Q: Which surface of the target does the binder cover?

A: The target is a 2'-5' RNA ligase family protein from Alphaproteobacteria. The binder, a nanobody, covers two helical stretches and the adjoining loop and strand residues, where hydrophobic side chains lie among charged ones. Every structure and binding effect here is computed rather than measured.

Q: Here is the target sequence: MLVIVSRLDIGAADRKWIEGIRRDHDPQRAIIDAHFTHVFPFAFSSTAEVISHAATIAASTDVVTFQLSKAAAVRDATAPRSLVFLLPTEGELEIRRLHDRLYSGVLAPMLRADIPFVSHVTVAAFDRNDEAERMARELEPFNTQGKLTAMDLLEFDGATVTELHRFQFR

And here is the starting nanobody: EVQLQASGGGLVQPGGSLRLSCAASGIFLSLLEMSWYRQAPGKQREVVATIDFDGSTDYQDSVEGRFTISRDMAKNTVYLQMNSLKPEDTAVYFCNAKKGGSGNPDYWGQGTQVTVSS

The two are predicted to dock like this:
């Protein structure tokens, strides 16, 4: 499975805090660090075509300045669990535009029209929704500022993530 | 409504041991950096030990090797194990919490007295 993400360029204190929550509560903590997902996991026969497409999009994408200051509990569409998301309150439109531009050309058929896009950083998973809702409430107020300077094409084989290509933004 | 309840102080002879507890309510412990402070009579409050969001620890030089900070996530409680106590460890001990990700105020527990005397 392929995926396109951006990791966070954030201050050391915020990174320690976010990764601390993920250490305790995020099953993916050892696989990948905190990130925004731009293109969700998909199967594709030609990695080279995906790289060419993503490189074109990245070449016309400015560095995104963002602020995370909202949290939400969200039911996972794929598993019987609830997730805790950190949500952008600045940079959301830029991230949405990047998502939409990536889901064009060779990737247009991969868009899940039945799932609305919500830009987010996942920090926790809980079996019980009420615990996810509690954490989302307890997280606020907070203010994490940062940048997205690149995006990464990753391959996920069920246990490990392999970085296939890194695309710098302009 | 974050509340911290410190307990476990007492009178002990030099070389003895005590364990302090700080129970947190109203918040997941994983959202907090937790510290123990102490204040001896006539002195300023000073940090003794810290356990960070990721479980990493830091100690004042004078207590390193003698004191251990730890946490129990199931009980939402932070501990300070104090071994090889000395008269200079005599102080009121306070637990402190900082919520990450913003300019939230510190949260403080009430103090618990530790007295090391023969």
């Amino acid at each position: 499975m392929l995926v396109i993400v951006s990791r966070l360029d954030i201050g050391a204190a915020d990174r320690k805090w976010i990764e601390g929550i993920r250490r305790d509560h995020d099953p993916q903590r050892a696989i990948i660090d905190a990130h925004f997902t731009h293109v969700f996991p998909f199967a594709f026969s030609s990695t080279a075509e995906v790289i060419s497409h993503a490189a074109t999009i990245a070449a016309s994408t400015d560095v995104v300045t963002f602020q995370l200051s909202k949290a939400a509990a969200v039911r996972d569409a794929t598993a019987p669990r609830s997730l805790v998301f950190l949500l952008p309150t600045e940079g959301e439109l830029e991230i949405r535009r990047l998502h939409d531009r990536l889901y064009s050309g060779v990737l247009a058929p991969m868009l899940r029209a039945d799932i609305p896009f919500v830009s987010h950083v996942t920090v926790a998973a809980f079996d019980r929704n009420d615990e996810a809702e509690r954490m989302a409430r307890e997280l606020e107020p907070f203010n994490t500022q940062g940048k997205l300077t690149a995006m990464d094409l990753l391959e996920f084989d069920g246990a490990t993530v392999t970085e296939l290509h890194r695309f710098q933004f302009r | 409504e974050v509340q911290l309840q410190a307990s476990g102080g007492g009178l002990v002879q030099p070389g003895g041991s005590l364990r302090l507890s700080c129970a947190a309510s109203g918040i997941f412990l994983s959202l907090l950096e937790m510290s123990w402070y102490r204040q001896a009579p006539g002195k300023q409050r000073e940090v003794v030990a810290t356990i960070d969001f990721d479980g990493s620890t830091d100690y004042q030089d004078s207590v390193e090797g003698r004191f251990t900070i730890s946490r129990d996530m199931a009980k939402n409680t932070v501990y300070l194990q104090m071994n090889s106590l000395k008269p200079e460890d005599t102080a009121v001990y306070f637990c402190n919490a900082k919520k990450g990700g913003s300019g939230n105020p510190d949260y403080w527990g009430q103090g618990t007295q530790v007295t090391v005397s023969s």

Numbering runs sequentially along each chain, without an antibody scheme. What does D to E at position 106 of the binder do?

A: D106, in CDR3, has no steady contact with the target. Predicted binding is about the same, so the starting design remains the parent, meaning the best design so far. E106 also makes no lasting contact, which probably explains the tie.

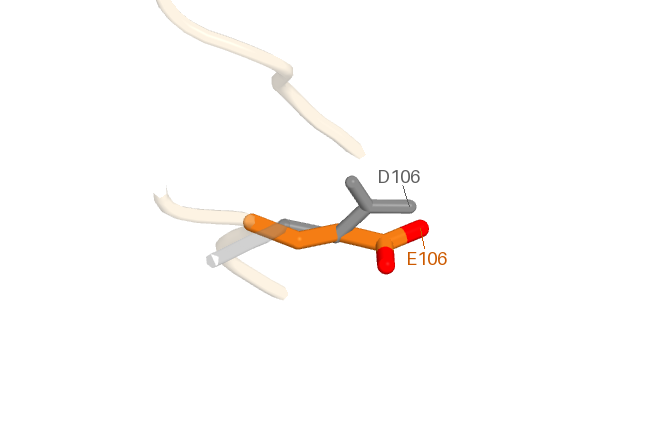
D to E at position 106, old side chain gray and new orange, with no target residue (blue in other close-ups) near enough to draw. Throughout, dashed lines are the polar contacts of just the one model drawn; the text goes by what most predictions agree on, which may be fewer bonds.

Q: What about G to L at position 55 together with P to L at position 105?

A: G55 in CDR2 only grazes target R23, and P105 in CDR3 has no steady partner. This variant outperforms the parent in silico and replaces it. L55 rests against target R23, whose hydrogen bond shifts from the backbone of binder D54 to that of F53, while L105 makes no steady contact. Leucine may suit the arginine's aliphatic stem, but neither substitution can be credited alone.

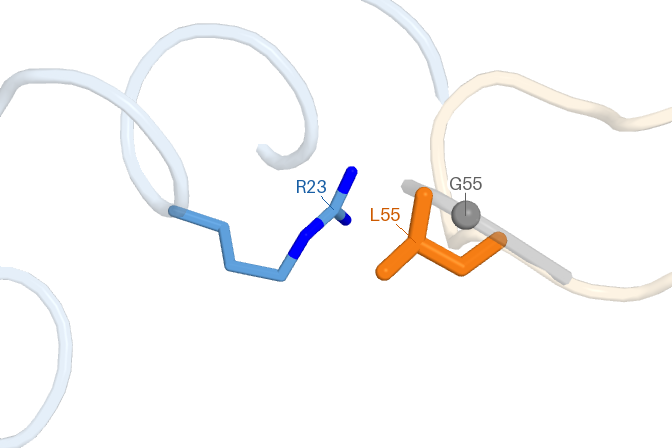
G to L at position 55, beside target R23.

Q: And D to W at position 54?

A: D54 in CDR2 lies against target K16. The variant is predicted to bind worse and is dropped. Tryptophan touches target K16, E19 and R23, but a large aromatic ring may be a poor match for such a charged patch.

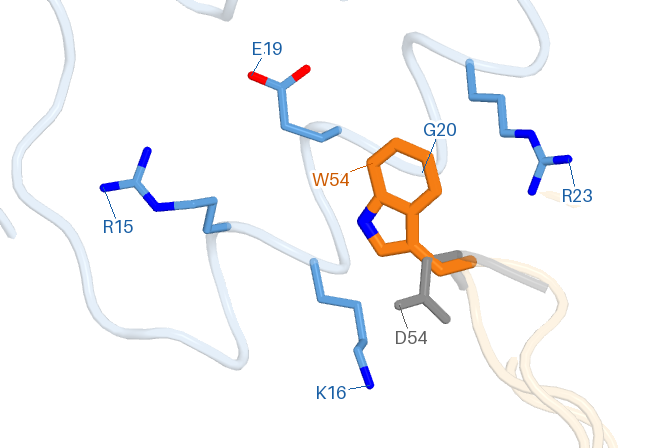
D to W at position 54, with target K16, E19 and R23.

Q: How does D to Q at position 54 compare?

A: It replaces the same aspartate next to target K16. Predicted binding is essentially unchanged, and the parent stays. Glutamine keeps that contact and hydrogen-bonds to the lysine's backbone, suggesting that a modest polar residue can serve here without a negative charge.

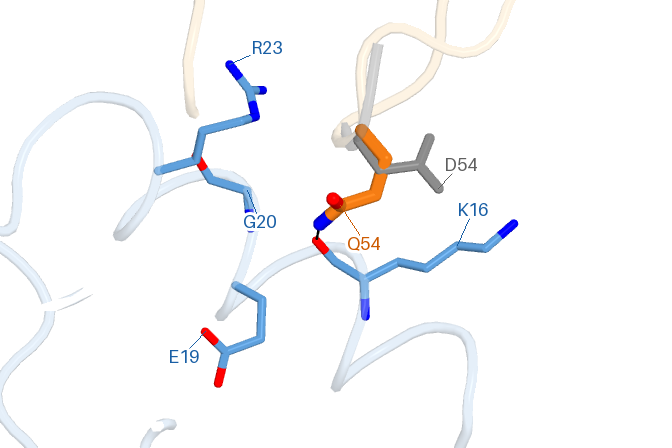
D to Q at position 54, with target K16, E19, G20 and R23.

Q: What happens with G to L at position 26 plus L to G at position 55?

A: G26 in CDR1 brushes target E138, while L55 leans on target R23. The pair underperforms in silico. L26 takes over the contact with target E138 from binder I27, but the packing on target R23 is lost, as is its hydrogen bond with binder F53. Those losses may be responsible, though the two substitutions cannot be separated.

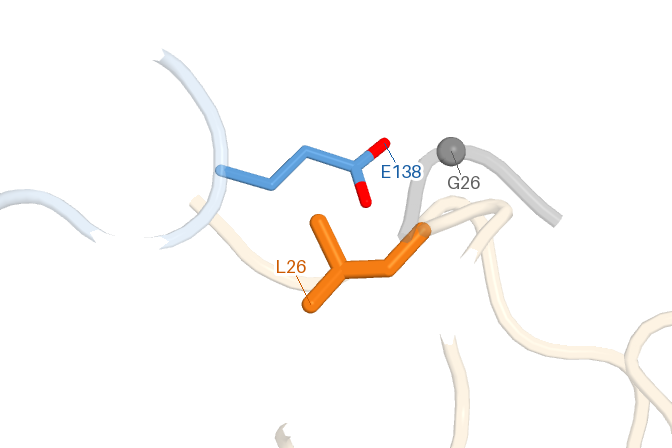
G to L at position 26, beside target E138.

Q: And G to R at position 101?

A: G101 in CDR3 forms a backbone-to-backbone hydrogen bond with target N143. Predicted binding is weaker. Arginine gains a salt bridge to target D14 and touches W17, but the N143 bond disappears and binder K99 changes hydrogen-bond partners. Glycine probably permits a loop shape worth more than the new charge pair.

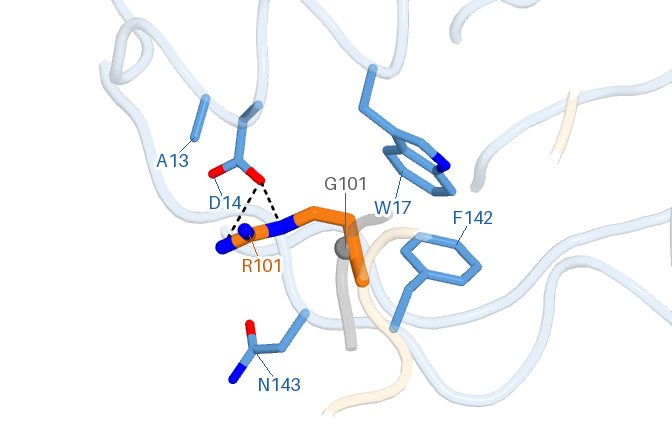
G to R at position 101, with target D14, W17 and N143.

Q: What does G to S at position 103 do?

A: G103, also in CDR3, has no stable target contact. The variant is predicted to bind better and becomes the parent. Serine only skims target P141 and F142, but binder K99 adds hydrogen bonds to the target backbone at E138 and E140, and the backbone of binder L31 gains one to target W17. The benefit may be indirect, through a better-settled loop.

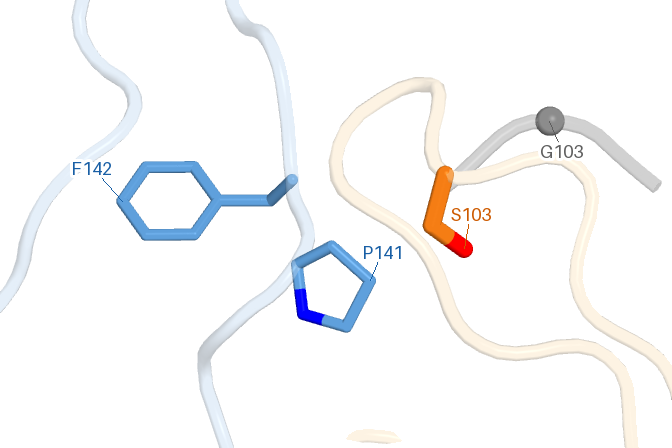
G to S at position 103, near target P141 and F142.

Q: How about G to F at position 100?

A: G100 in CDR3 lightly touches target W17 and F142. This variant underperforms the new parent in silico. Phenylalanine reaches target A13, D14 and W17, but binder K99 loses two hydrogen bonds and binder L31 loses its bond to W17. The ring seems to fit at its neighbours' expense.

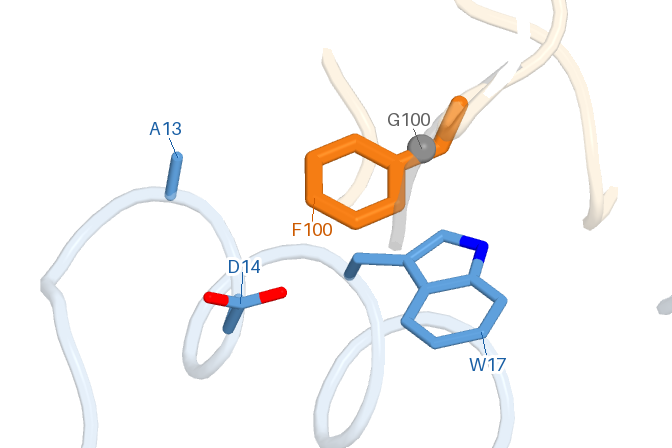
G to F at position 100, with target A13, D14 and W17.

Q: And L to R at position 31?

A: L31 in CDR1 nestles against target I21, E138 and L139, with its backbone bonded to W17. Predicted binding is far weaker. No reliable binding pose emerges, so new contacts cannot be described. A likely cause is the cost of burying a charge in a largely hydrophobic site.

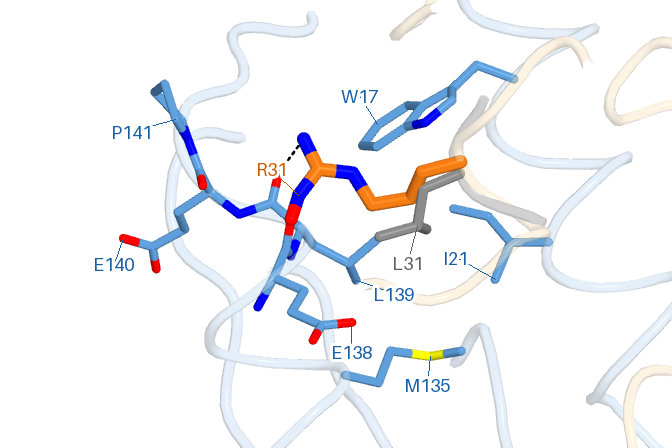
L to R at position 31, with target W17, I21, E138 and L139.

Q: What about L to Y at position 31 with G to T at position 101?

A: L31 occupies that same site, and G101 bonds to the backbone of target N143. The variant is predicted to bind much worse. Tyrosine adds packing on target W17 and M135, while threonine trades N143 for target A13 and D14. Crowding, an altered loop or both could be responsible.

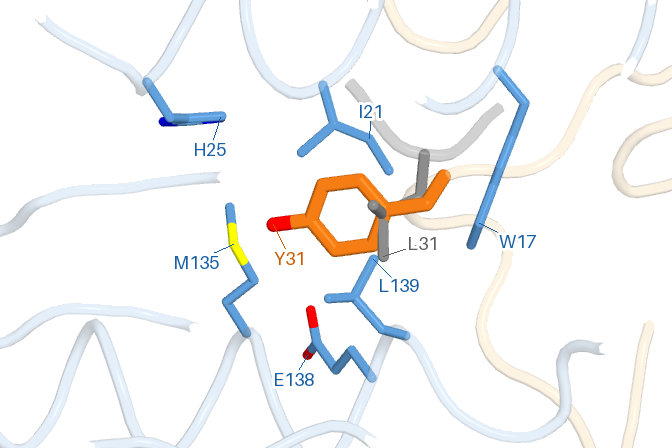
L to Y at position 31, with target W17, I21, M135 and L139.

Q: And L to I at position 105?

A: In the current parent, L105 rests on target P141. The variant performs about equally in silico, so leucine stays. Isoleucine keeps the contact, which apparently accepts either hydrophobic shape.

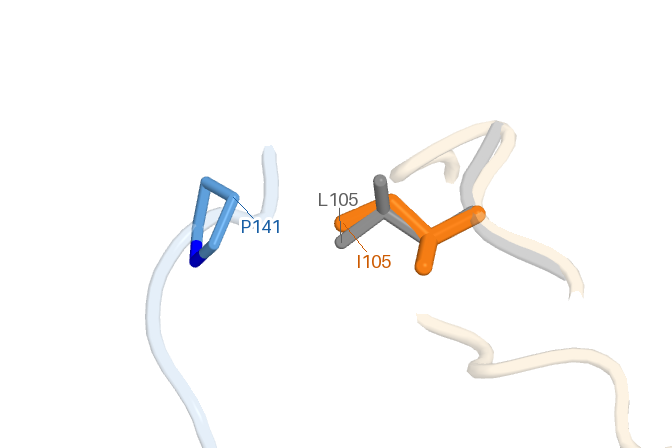
L to I at position 105, beside target P141.

Q: What does L to P at position 31 do?

A: It removes the leucine lying against target I21, E138 and L139. The variant underperforms by a wide margin in silico. Proline touches target W17, I21 and L139 but no longer E138, and binder K99 loses its bond to target P141. The short, rigid ring probably fills the site poorly and may strain CDR1.

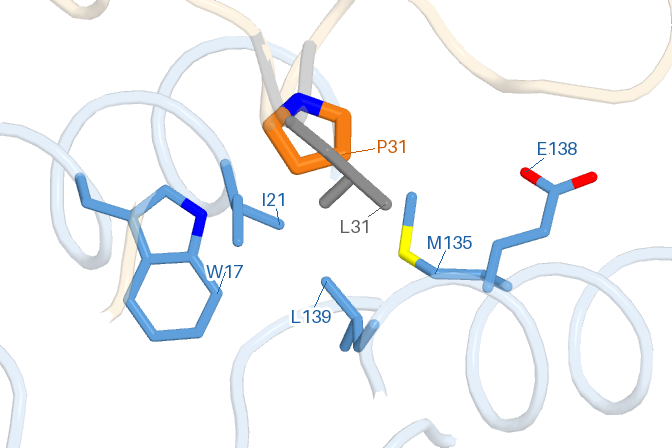
L to P at position 31, with target W17, I21, E138 and L139.

Q: How does F to W at position 28 fare?

A: F28 in CDR1 sits among target H25, F126, R134 and M135, with a backbone hydrogen bond to E138. Predicted binding is weaker. Tryptophan keeps all of these and adds another bond to target E138, so the contacts do not explain the result.

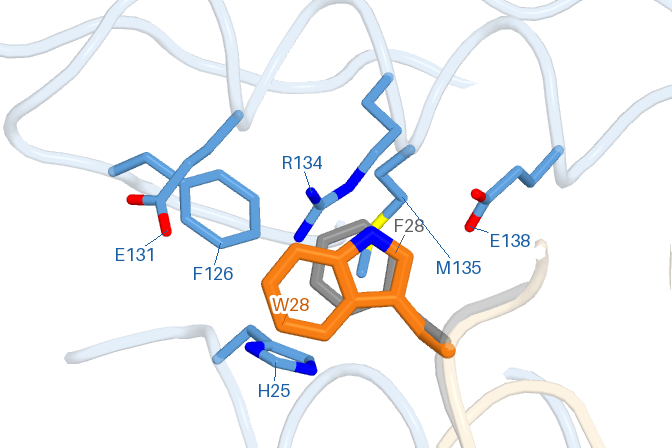
F to W at position 28, with target H25, F126, R134, M135 and E138.

Q: And F to Q at position 28 combined with K to D at position 99?

A: F28 fills the site just described, while K99 in CDR3 bonds to the target backbone from E138 through P141. The variant is predicted to bind far worse, and no dependable pose is found. Glutamine gives up the aromatic ring, and aspartate cannot donate hydrogen bonds to backbone carbonyls as lysine does. Either loss might matter.

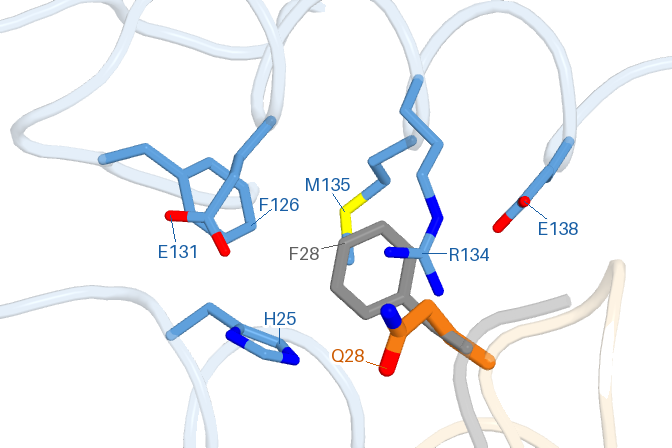
F to Q at position 28, laid onto the parent's pose, with target H25, F126, R134 and M135.

Q: What about D to Y at position 54?

A: D54 still lies against target K16. The variant underperforms in silico. Tyrosine leaves that lysine for target E19, G20 and R23. As with tryptophan, aromatic bulk seems ill suited to this polar surface.

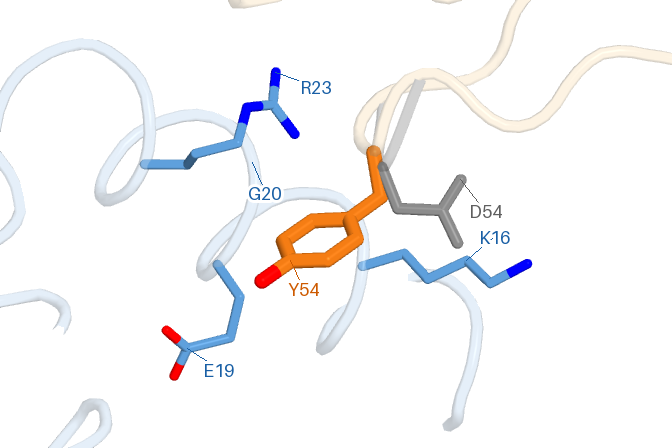
D to Y at position 54, with target K16, E19, G20 and R23.

Q: And D to K at position 54?

A: This reverses the charge touching target K16. Predicted binding is weaker. The K16 contact persists, but binder F53 and K99 each lose a hydrogen bond, and binder F28 loses touch with target H25. Repulsion from target K16 and R23 is a plausible cause.

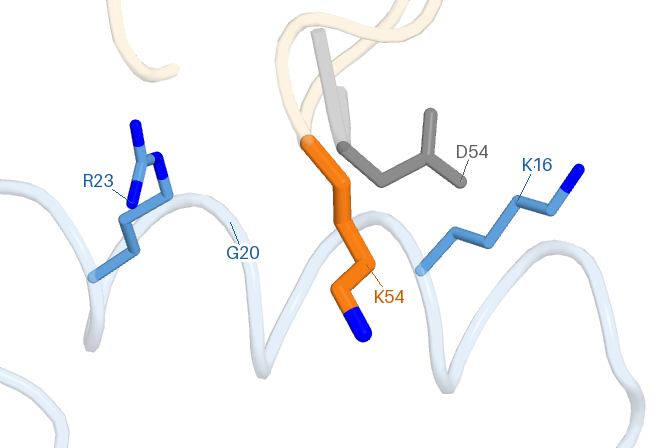
D to K at position 54, with target K16, G20 and R23.

Q: Which design is best overall?

A: It carries G to L at position 55, G to S at position 103 and P to L at position 105. It is predicted to bind better than the start, with a confidently modelled interface. Its sequence is: EVQLQASGGGLVQPGGSLRLSCAASGIFLSLLEMSWYRQAPGKQREVVATIDFDLSTDYQDSVEGRFTISRDMAKNTVYLQMNSLKPEDTAVYFCNAKKGGSSNLDYWGQGTQVTVSS

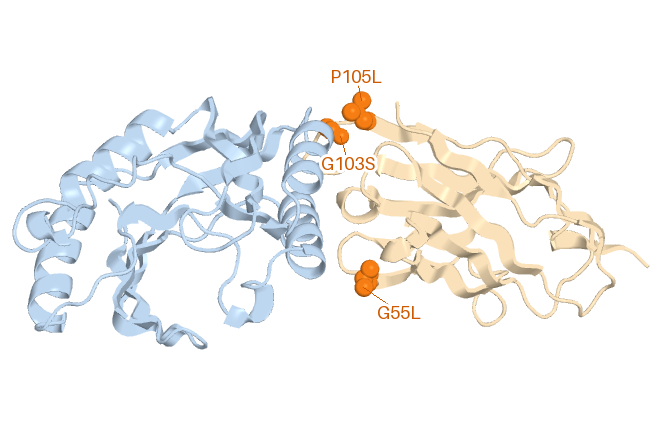
The final complex, target pale blue and binder pale orange, with side chains that differ from the start as orange spheres.

Q: What does this target want from a binder?

A: The predictions favor closely fitting hydrophobic residues in CDR1: phenylalanine at 28 against target F126 and M135, and especially leucine at 31 against target I21 and L139. In CDR2, they favor aspartate or glutamine at 54, alongside D52 pairing with target K16, F53 lying on target W17 and L55 on target R23.

In CDR3, the favored arrangement has lysine at 99 bonding to the target backbone, glycines at 100 and 101, serine at 103, and leucine or isoleucine at 105. The individual contributions of L55 and K99 remain uncertain, since each changes only alongside another residue.

The predictions disfavor arginine or proline at 31, a larger ring at 28, aromatic or positive side chains at 54, and bulk at 100 or 101. Extra contacts alone do not ensure stronger predicted binding, particularly when they displace existing backbone hydrogen bonds.